# Mutating an antibody Fv against a DUF1254 domain-containing protein

The surface covered by this antibody Fv spans a helix near the end of the target chain, the neighbouring strands and several loops. The target is a DUF1254 domain-containing protein from Novosphingobium arvoryzae. Effects on binding are read from predicted structures of the complex, so poses and outcomes alike are computed, not measured.

Target sequence: MNAGLKYALAFALAAGAGHVGTIVAAPFAIMHVVTGKMSQDRTAINRFVFGERVTQNSRNVVRPSPDLAYSSCVYDLSEGPLLVTAPPSPDNGYVSLSVFDARTDNTAVFDSSQFPQGIRFVLAREGQAVAGGDPVVRTSHDTGVILDRRLAPTAERFAAVDKARRMNSCAPL

Starting design: VH: QVQLQESGPGLVAPSQSLSITCTVSGFSLTDYAVNWVRQPPGKGLEWLGMIWYDGDTNYNSALKSRLSISKDNSKSQVFLKMNSLHTDDTARYYCARLLDPRKGYWGQGTTVTVSS VL: DIVLTQSPASLSASVGETVTITCRASGNVYTTLAWYQQKQGKSPQLLVYYAYNLADGVPSRFSGSGSGTQYSLKINSLQPDDFGSYYCQHQTWYTATFGGGTKLEIK

Numbering runs sequentially along each chain. Binder residues are labelled VH or VL, and unlabelled residues belong to the target. Each variant is built on and compared with the working design, the best one so far.

## VH D56Y

VH Asp56, in CDR-H2, packs against Lys163 on the target helix and forms a salt bridge with it. With tyrosine here, computed binding drops sharply, and no reliable pose emerges. Tyrosine is bulky and neutral, so losing the charge pair is a likely cause.

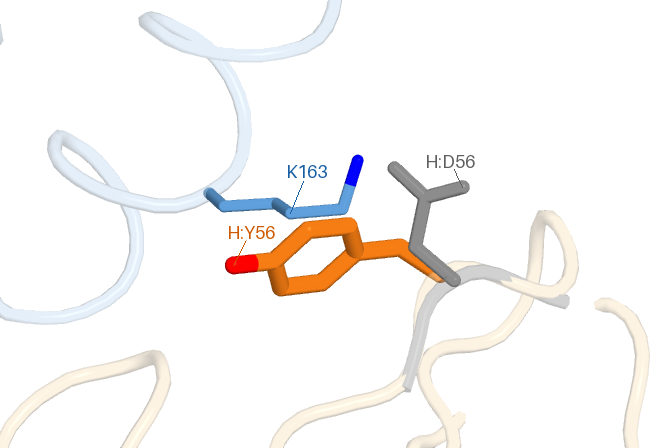
VH D56Y overlaid on the working design's pose near Lys163, with the old side chain gray, the new one orange and target residues blue. Dashes in these pictures mark polar contacts in a single prediction; a bond that most other predictions lack is treated as absent in the text.

## VH D56N + VL Y30R

VH Asp56 pairs with Lys163, while VL Tyr30, in CDR-L1, lies against Pro88, Gln117 and Gly118 and hydrogen-bonds to the Gln117 backbone. The variant ranks far lower and cannot be placed with confidence. Asparagine lacks aspartate's charge, and arginine may be repelled by nearby Arg120; either could be responsible.

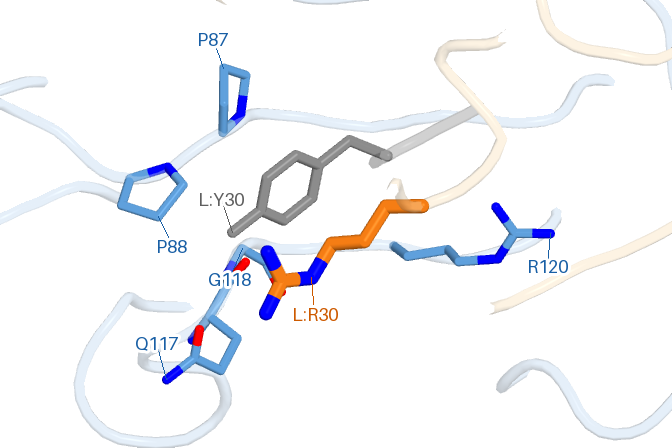
VL Y30R overlaid on the working design's pose, with Pro88, Gln117, Gly118 and Arg120.

## VH W52G

VH Trp52 rests its indole ring on Lys163. Replacing it with glycine is predicted to be very harmful, leaving the binding mode uncertain. Lysine has a long hydrocarbon stem that suits an aromatic partner, and removing the ring probably leaves that stem uncovered.

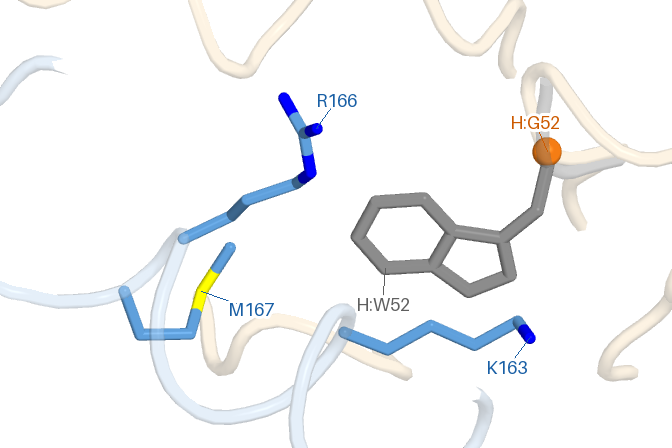
VH W52G overlaid on the working design's pose, with Lys163, Arg166 and Met167.

## VH Y53I + VL Y52T + VL N53S

VH Tyr53 hydrogen-bonds to Asp162 and packs on Arg166. In CDR-L2, VL Tyr52 contacts Leu83 and hydrogen-bonds to Arg120, and VL Asn53 bonds to the Pro172 backbone. This combination comes out behind in the prediction, without a dependable pose. Shorter side chains may fail to reach their partners, though the individual effects cannot be separated.

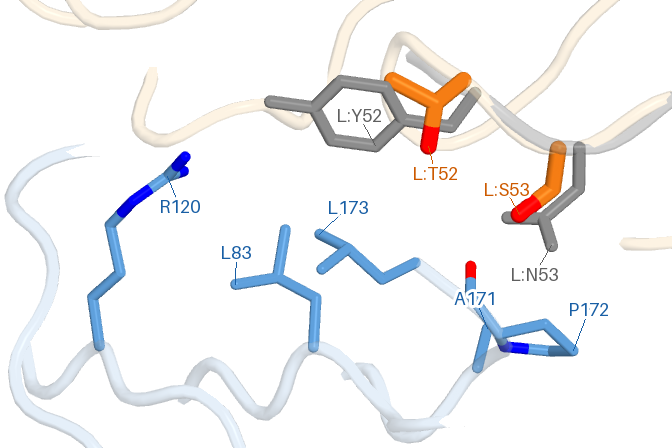
VL Y52T + VL N53S overlaid on the working design's pose, with Leu83, Arg120 and Pro172.

## VL T92S

VL Thr92, in CDR-L3, only grazes Met167. Computed binding goes down with serine, and the pose becomes uncertain. So slight a contact does not explain the result; threonine's methyl group may help shape the loop.

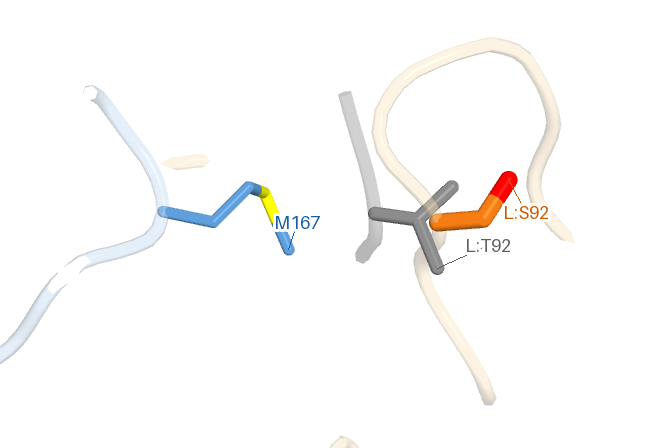
VL T92S beside Met167.

## VH D54E + VL Y30W + VL N53G

VH Asp54 also forms a salt bridge with Lys163. VL Tyr30 covers Pro88, Gln117 and Gly118, and VL Asn53 bonds to the Pro172 backbone. Together the mutations rank much lower and give no convincing complex. Glutamate keeps the charge but extends it, tryptophan needs more room, and glycine removes a polar side chain, so several causes are plausible.

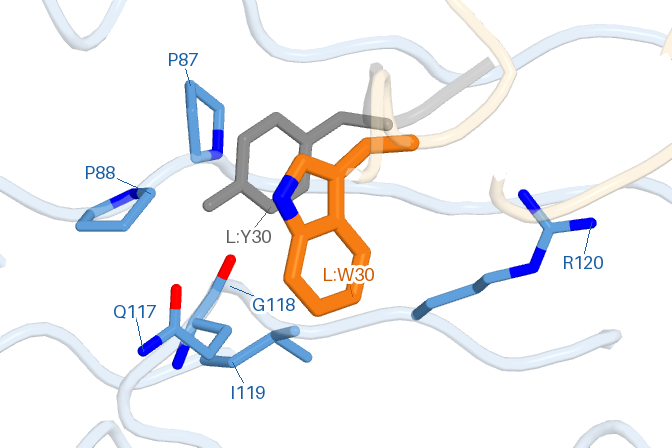
VL Y30W overlaid on the working design's pose, with Pro88, Gln117, Gly118 and Arg120.

## VL Y30K

Here the only change is to VL Tyr30, the ring against Pro88, Gln117 and Gly118. Lysine falls far behind in the prediction, with no trustworthy pose. It probably gives up the tyrosine's contacts while bringing an unfavourable positive charge close to Arg120.

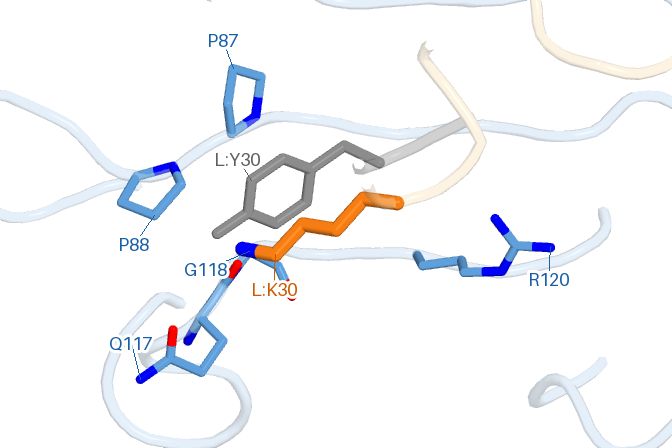
VL Y30K overlaid on the working design's pose, with Pro88, Gln117, Gly118 and Arg120.

## VL Y52H

VL Tyr52 packs on Leu83 and hydrogen-bonds to Arg120. Histidine is predicted to be harmless, ranking about level, and the working design keeps tyrosine. The smaller ring loses the Arg120 bond but contacts both Leu83 and Leu173. That suggests the bond is dispensable when a ring still covers the leucines.

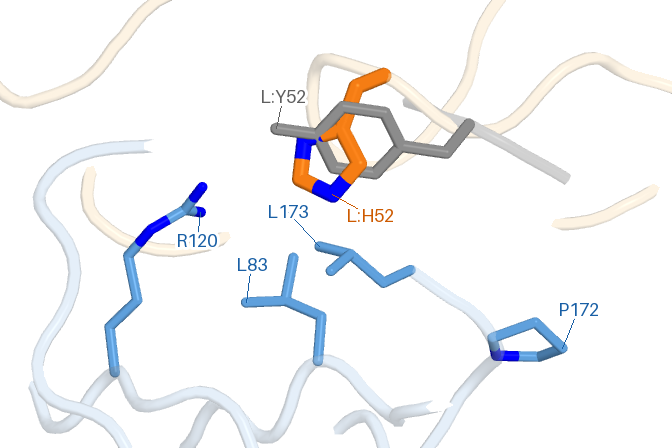
VL Y52H with Leu83, Arg120 and Leu173.

## VH Y53G + VL Y30D

VH Tyr53 engages Asp162 and Arg166 on the helix, and VL Tyr30 lies on Pro88, Gln117 and Gly118. Computed binding falls steeply for this pair, and no clear pose is found. Packing is probably lost in both places, and any attraction between the new aspartate and Arg120 seems too little to compensate.

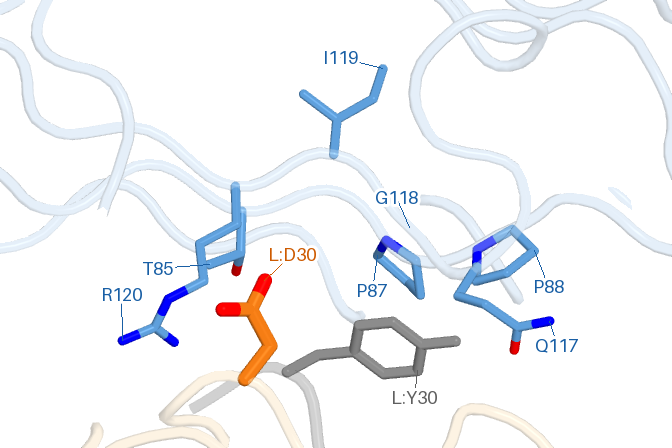
VL Y30D overlaid on the working design's pose, with Pro88, Gln117, Gly118 and Arg120.

## VL Y50L + VL T92V

VL Tyr50 packs on Ser169 in a target strand, while VL Thr92 brushes Met167. The variant ranks lower, and its placement is unreliable. Both mutations remove a hydroxyl. Since serine at VL 92 also ranks lower, that position may be sensitive, but the leucine could contribute too.

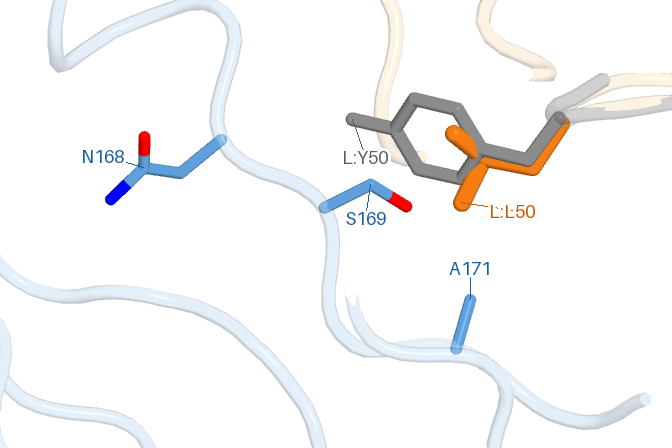
VL Y50L overlaid on the working design's pose, with Asn168, Ser169 and Ala171.

## VH D56S + VL Y30F

VH Asp56 forms its salt bridge with Lys163, and VL Tyr30 rests on Pro88, Gln117 and Gly118 while hydrogen-bonding to the Gln117 backbone. The pair comes out behind in the prediction, and its pose is in doubt. Serine, like the tyrosine and asparagine tried at VH 56, cannot supply the negative charge. Phenylalanine keeps the ring but lacks the hydroxyl, so either mutation could account for the drop.

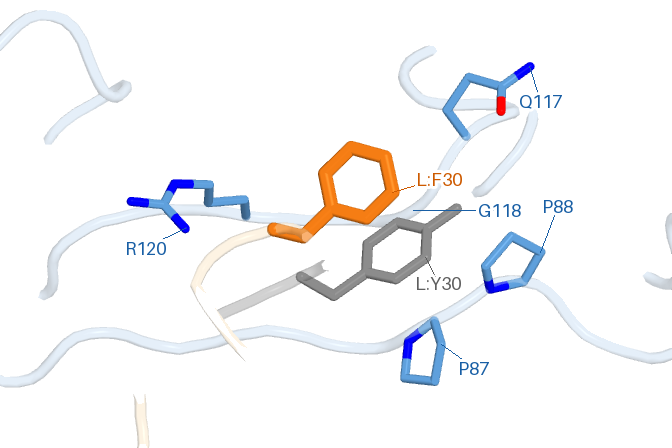
VL Y30F overlaid on the working design's pose, with Pro88, Gln117, Gly118 and Arg120.

## VH W52D + VH P101D + VL Y50L

VH Trp52 covers Lys163, VH Pro101 in CDR-H3 has no lasting target contact, and VL Tyr50 touches Ser169. The set is predicted to be strongly harmful and yields no credible pose. Losing the indole could be enough, as the glycine variant suggests, even though aspartate complements lysine's charge. Replacing proline may also loosen CDR-H3.

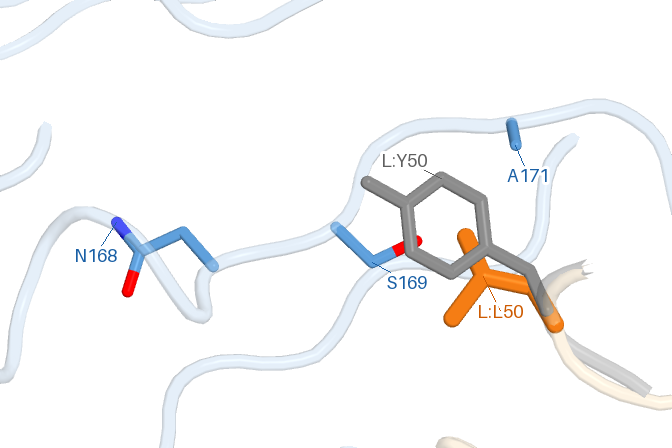
VL Y50L overlaid on the working design's pose, with Asn168, Ser169 and Ala171.

## VL T31I

VL Thr31, in CDR-L1, sits against Leu83 and Arg120. Isoleucine comes out far ahead in the prediction and enters the working design.

The pose shifts, and VL Ile31 packs on Pro87, Gly118 and Arg120. VH Arg102, which began near the like-charged Arg47, gains contact with Ala171 and a hydrogen bond to the Pro172 backbone, and VL Asn28 meets Gln117. VL Tyr30 loses its Gln117 backbone bond and Gly118 contact, and VL Tyr50 leaves Ser169. The gain may owe as much to this repositioning as to the greasier side chain.

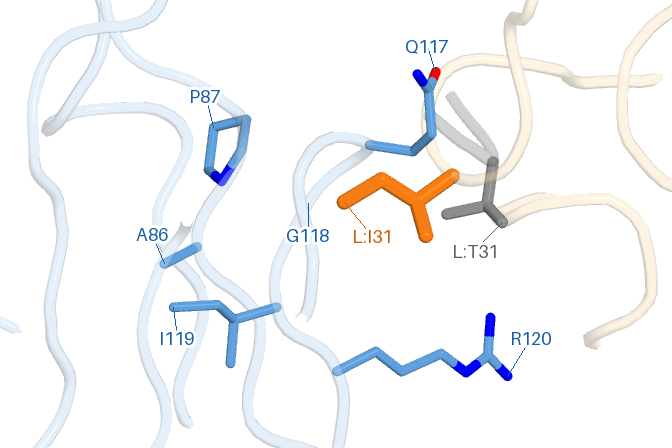
VL T31I with the old binder overlaid on the new pose, showing Pro87, Gly118 and Arg120.

## VL Y30N + VL I31G + VL N53V

In the shifted pose, VL Tyr30 packs on Gln117 and Arg120, VL Ile31 touches Pro87, Gly118 and Arg120, and VL Asn53 hydrogen-bonds to Arg120. Computed binding goes up, and all three mutations are carried forward.

VL Asn30 hydrogen-bonds to the backbone of Gln117 and Gly118, the VL Gly31 backbone bonds to Arg120, and VL Val53 packs on Leu83. VH Arg102 trades its Pro172 backbone bond for one to Asn46. VL Tyr50 exchanges a bond to Thr85 for one to the Met167 backbone and regains Ser169, while VL Tyr52 stops packing on Arg120. Smaller residues may let CDR-L1 settle closer, with valine suiting the nonpolar Leu83, but no single mutation can take the credit.

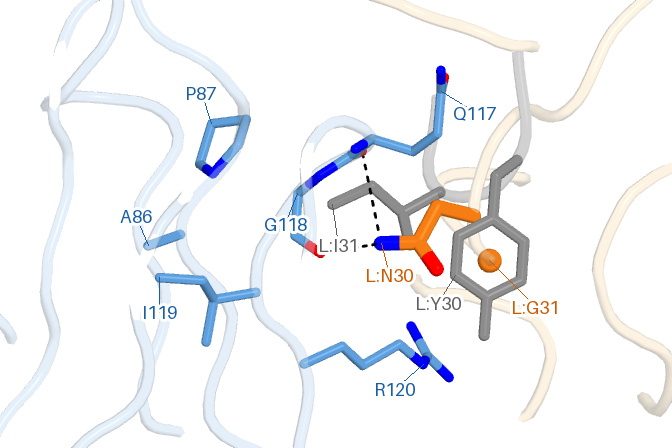
VL Y30N + VL I31G with Pro87, Gln117, Gly118 and Arg120.

## VL Y49F + VL Y50T

VL Tyr49, a framework residue, makes marginal contact with Ala171. VL Tyr50 now packs on Leu83, Thr85 and Ser169, bonds to the Met167 backbone and uses its own backbone to bond to Arg120. The pair is predicted to be helpful and joins the working design.

VL Phe49 packs on Ala171, a reasonable nonpolar match. VL Thr50 retains only the backbone bond to Arg120, and VL Tyr52 loses packing on Asp134. With so much contact given up, the contacts do not readily explain the gain.

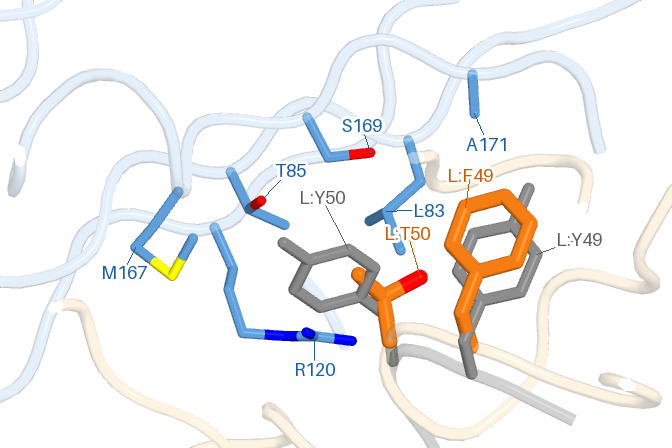
VL Y49F + VL Y50T with Leu83, Arg120, Ser169 and Ala171.

## VH Y53F + VL T32S

VH Tyr53 hydrogen-bonds to Asp162 and lies against Lys163 and Arg166, whereas VL Thr32 has no steady partner on the target. Computed binding is essentially unchanged, and neither mutation is kept. VH Phe53 packs on Asp162, Lys163 and Arg166, and VL Ser32 likewise lacks a steady contact. The ring at VH 53 therefore seems to matter more than its hydroxyl.

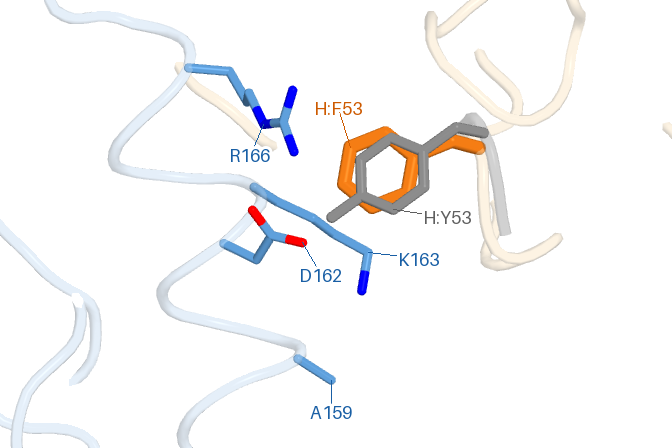
VH Y53F with Asp162, Lys163 and Arg166.

## VH Y53A + VL W93F

VH Tyr53 spans Asp162, Lys163 and Arg166, and VL Trp93, in CDR-L3, packs on Pro90, Lys163 and Ala164. This variant ranks far lower, with no well-defined pose. Both mutations shrink the aromatic cover around Lys163, a plausible cause, though their shares are unknown.

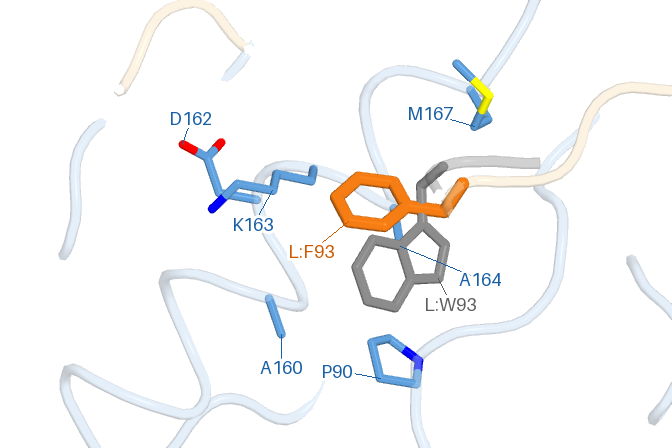
VL W93F overlaid on the working design's pose, with Pro90, Lys163 and Ala164.

## The resulting design

The best design carries VL Y30N + T31G + Y49F + Y50T + N53V, with VH unchanged. It ranks far higher than the start, and its interface is predicted with confidence.

Final design: VH: QVQLQESGPGLVAPSQSLSITCTVSGFSLTDYAVNWVRQPPGKGLEWLGMIWYDGDTNYNSALKSRLSISKDNSKSQVFLKMNSLHTDDTARYYCARLLDPRKGYWGQGTTVTVSS VL: DIVLTQSPASLSASVGETVTITCRASGNVNGTLAWYQQKQGKSPQLLVFTAYVLADGVPSRFSGSGSGTQYSLKINSLQPDDFGSYYCQHQTWYTATFGGGTKLEIK

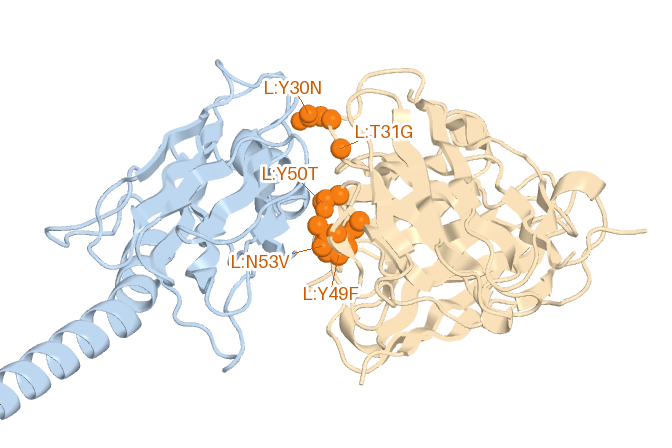
The whole final complex, with the target pale blue, the binder pale orange and side chains that differ from the start as orange spheres.

## What this target wants from a binder

On the helix, the predictions favor surrounding Lys163 with acids and rings: VH Asp54 and VH Asp56 for its charge, and VH Trp52, VH Tyr53 and VL Trp93 for packing. Single mutations support VH Trp52 and VH Asp56 directly, while the others change only in combinations. Phenylalanine appears acceptable at VH 53. VH Leu99 and VL Gln91 cover Met167, and VH Arg102 bonds to the backbone of Asn46 and Cys170, though these positions are untested.

Across the strands and loops, the predictions favor a small, neutral hydrogen-bonding residue at VL 30 together with glycine at VL 31, and threonine at VL 50 together with phenylalanine at VL 49. Arg120 is then met by binder backbone, while a ring at VL 52 and valine at VL 53 cover Leu83.

The predictions argue against removing acids or rings around Lys163, placing a positive charge at VL 30 near Arg120, or replacing VL Thr92, despite its minimal contact.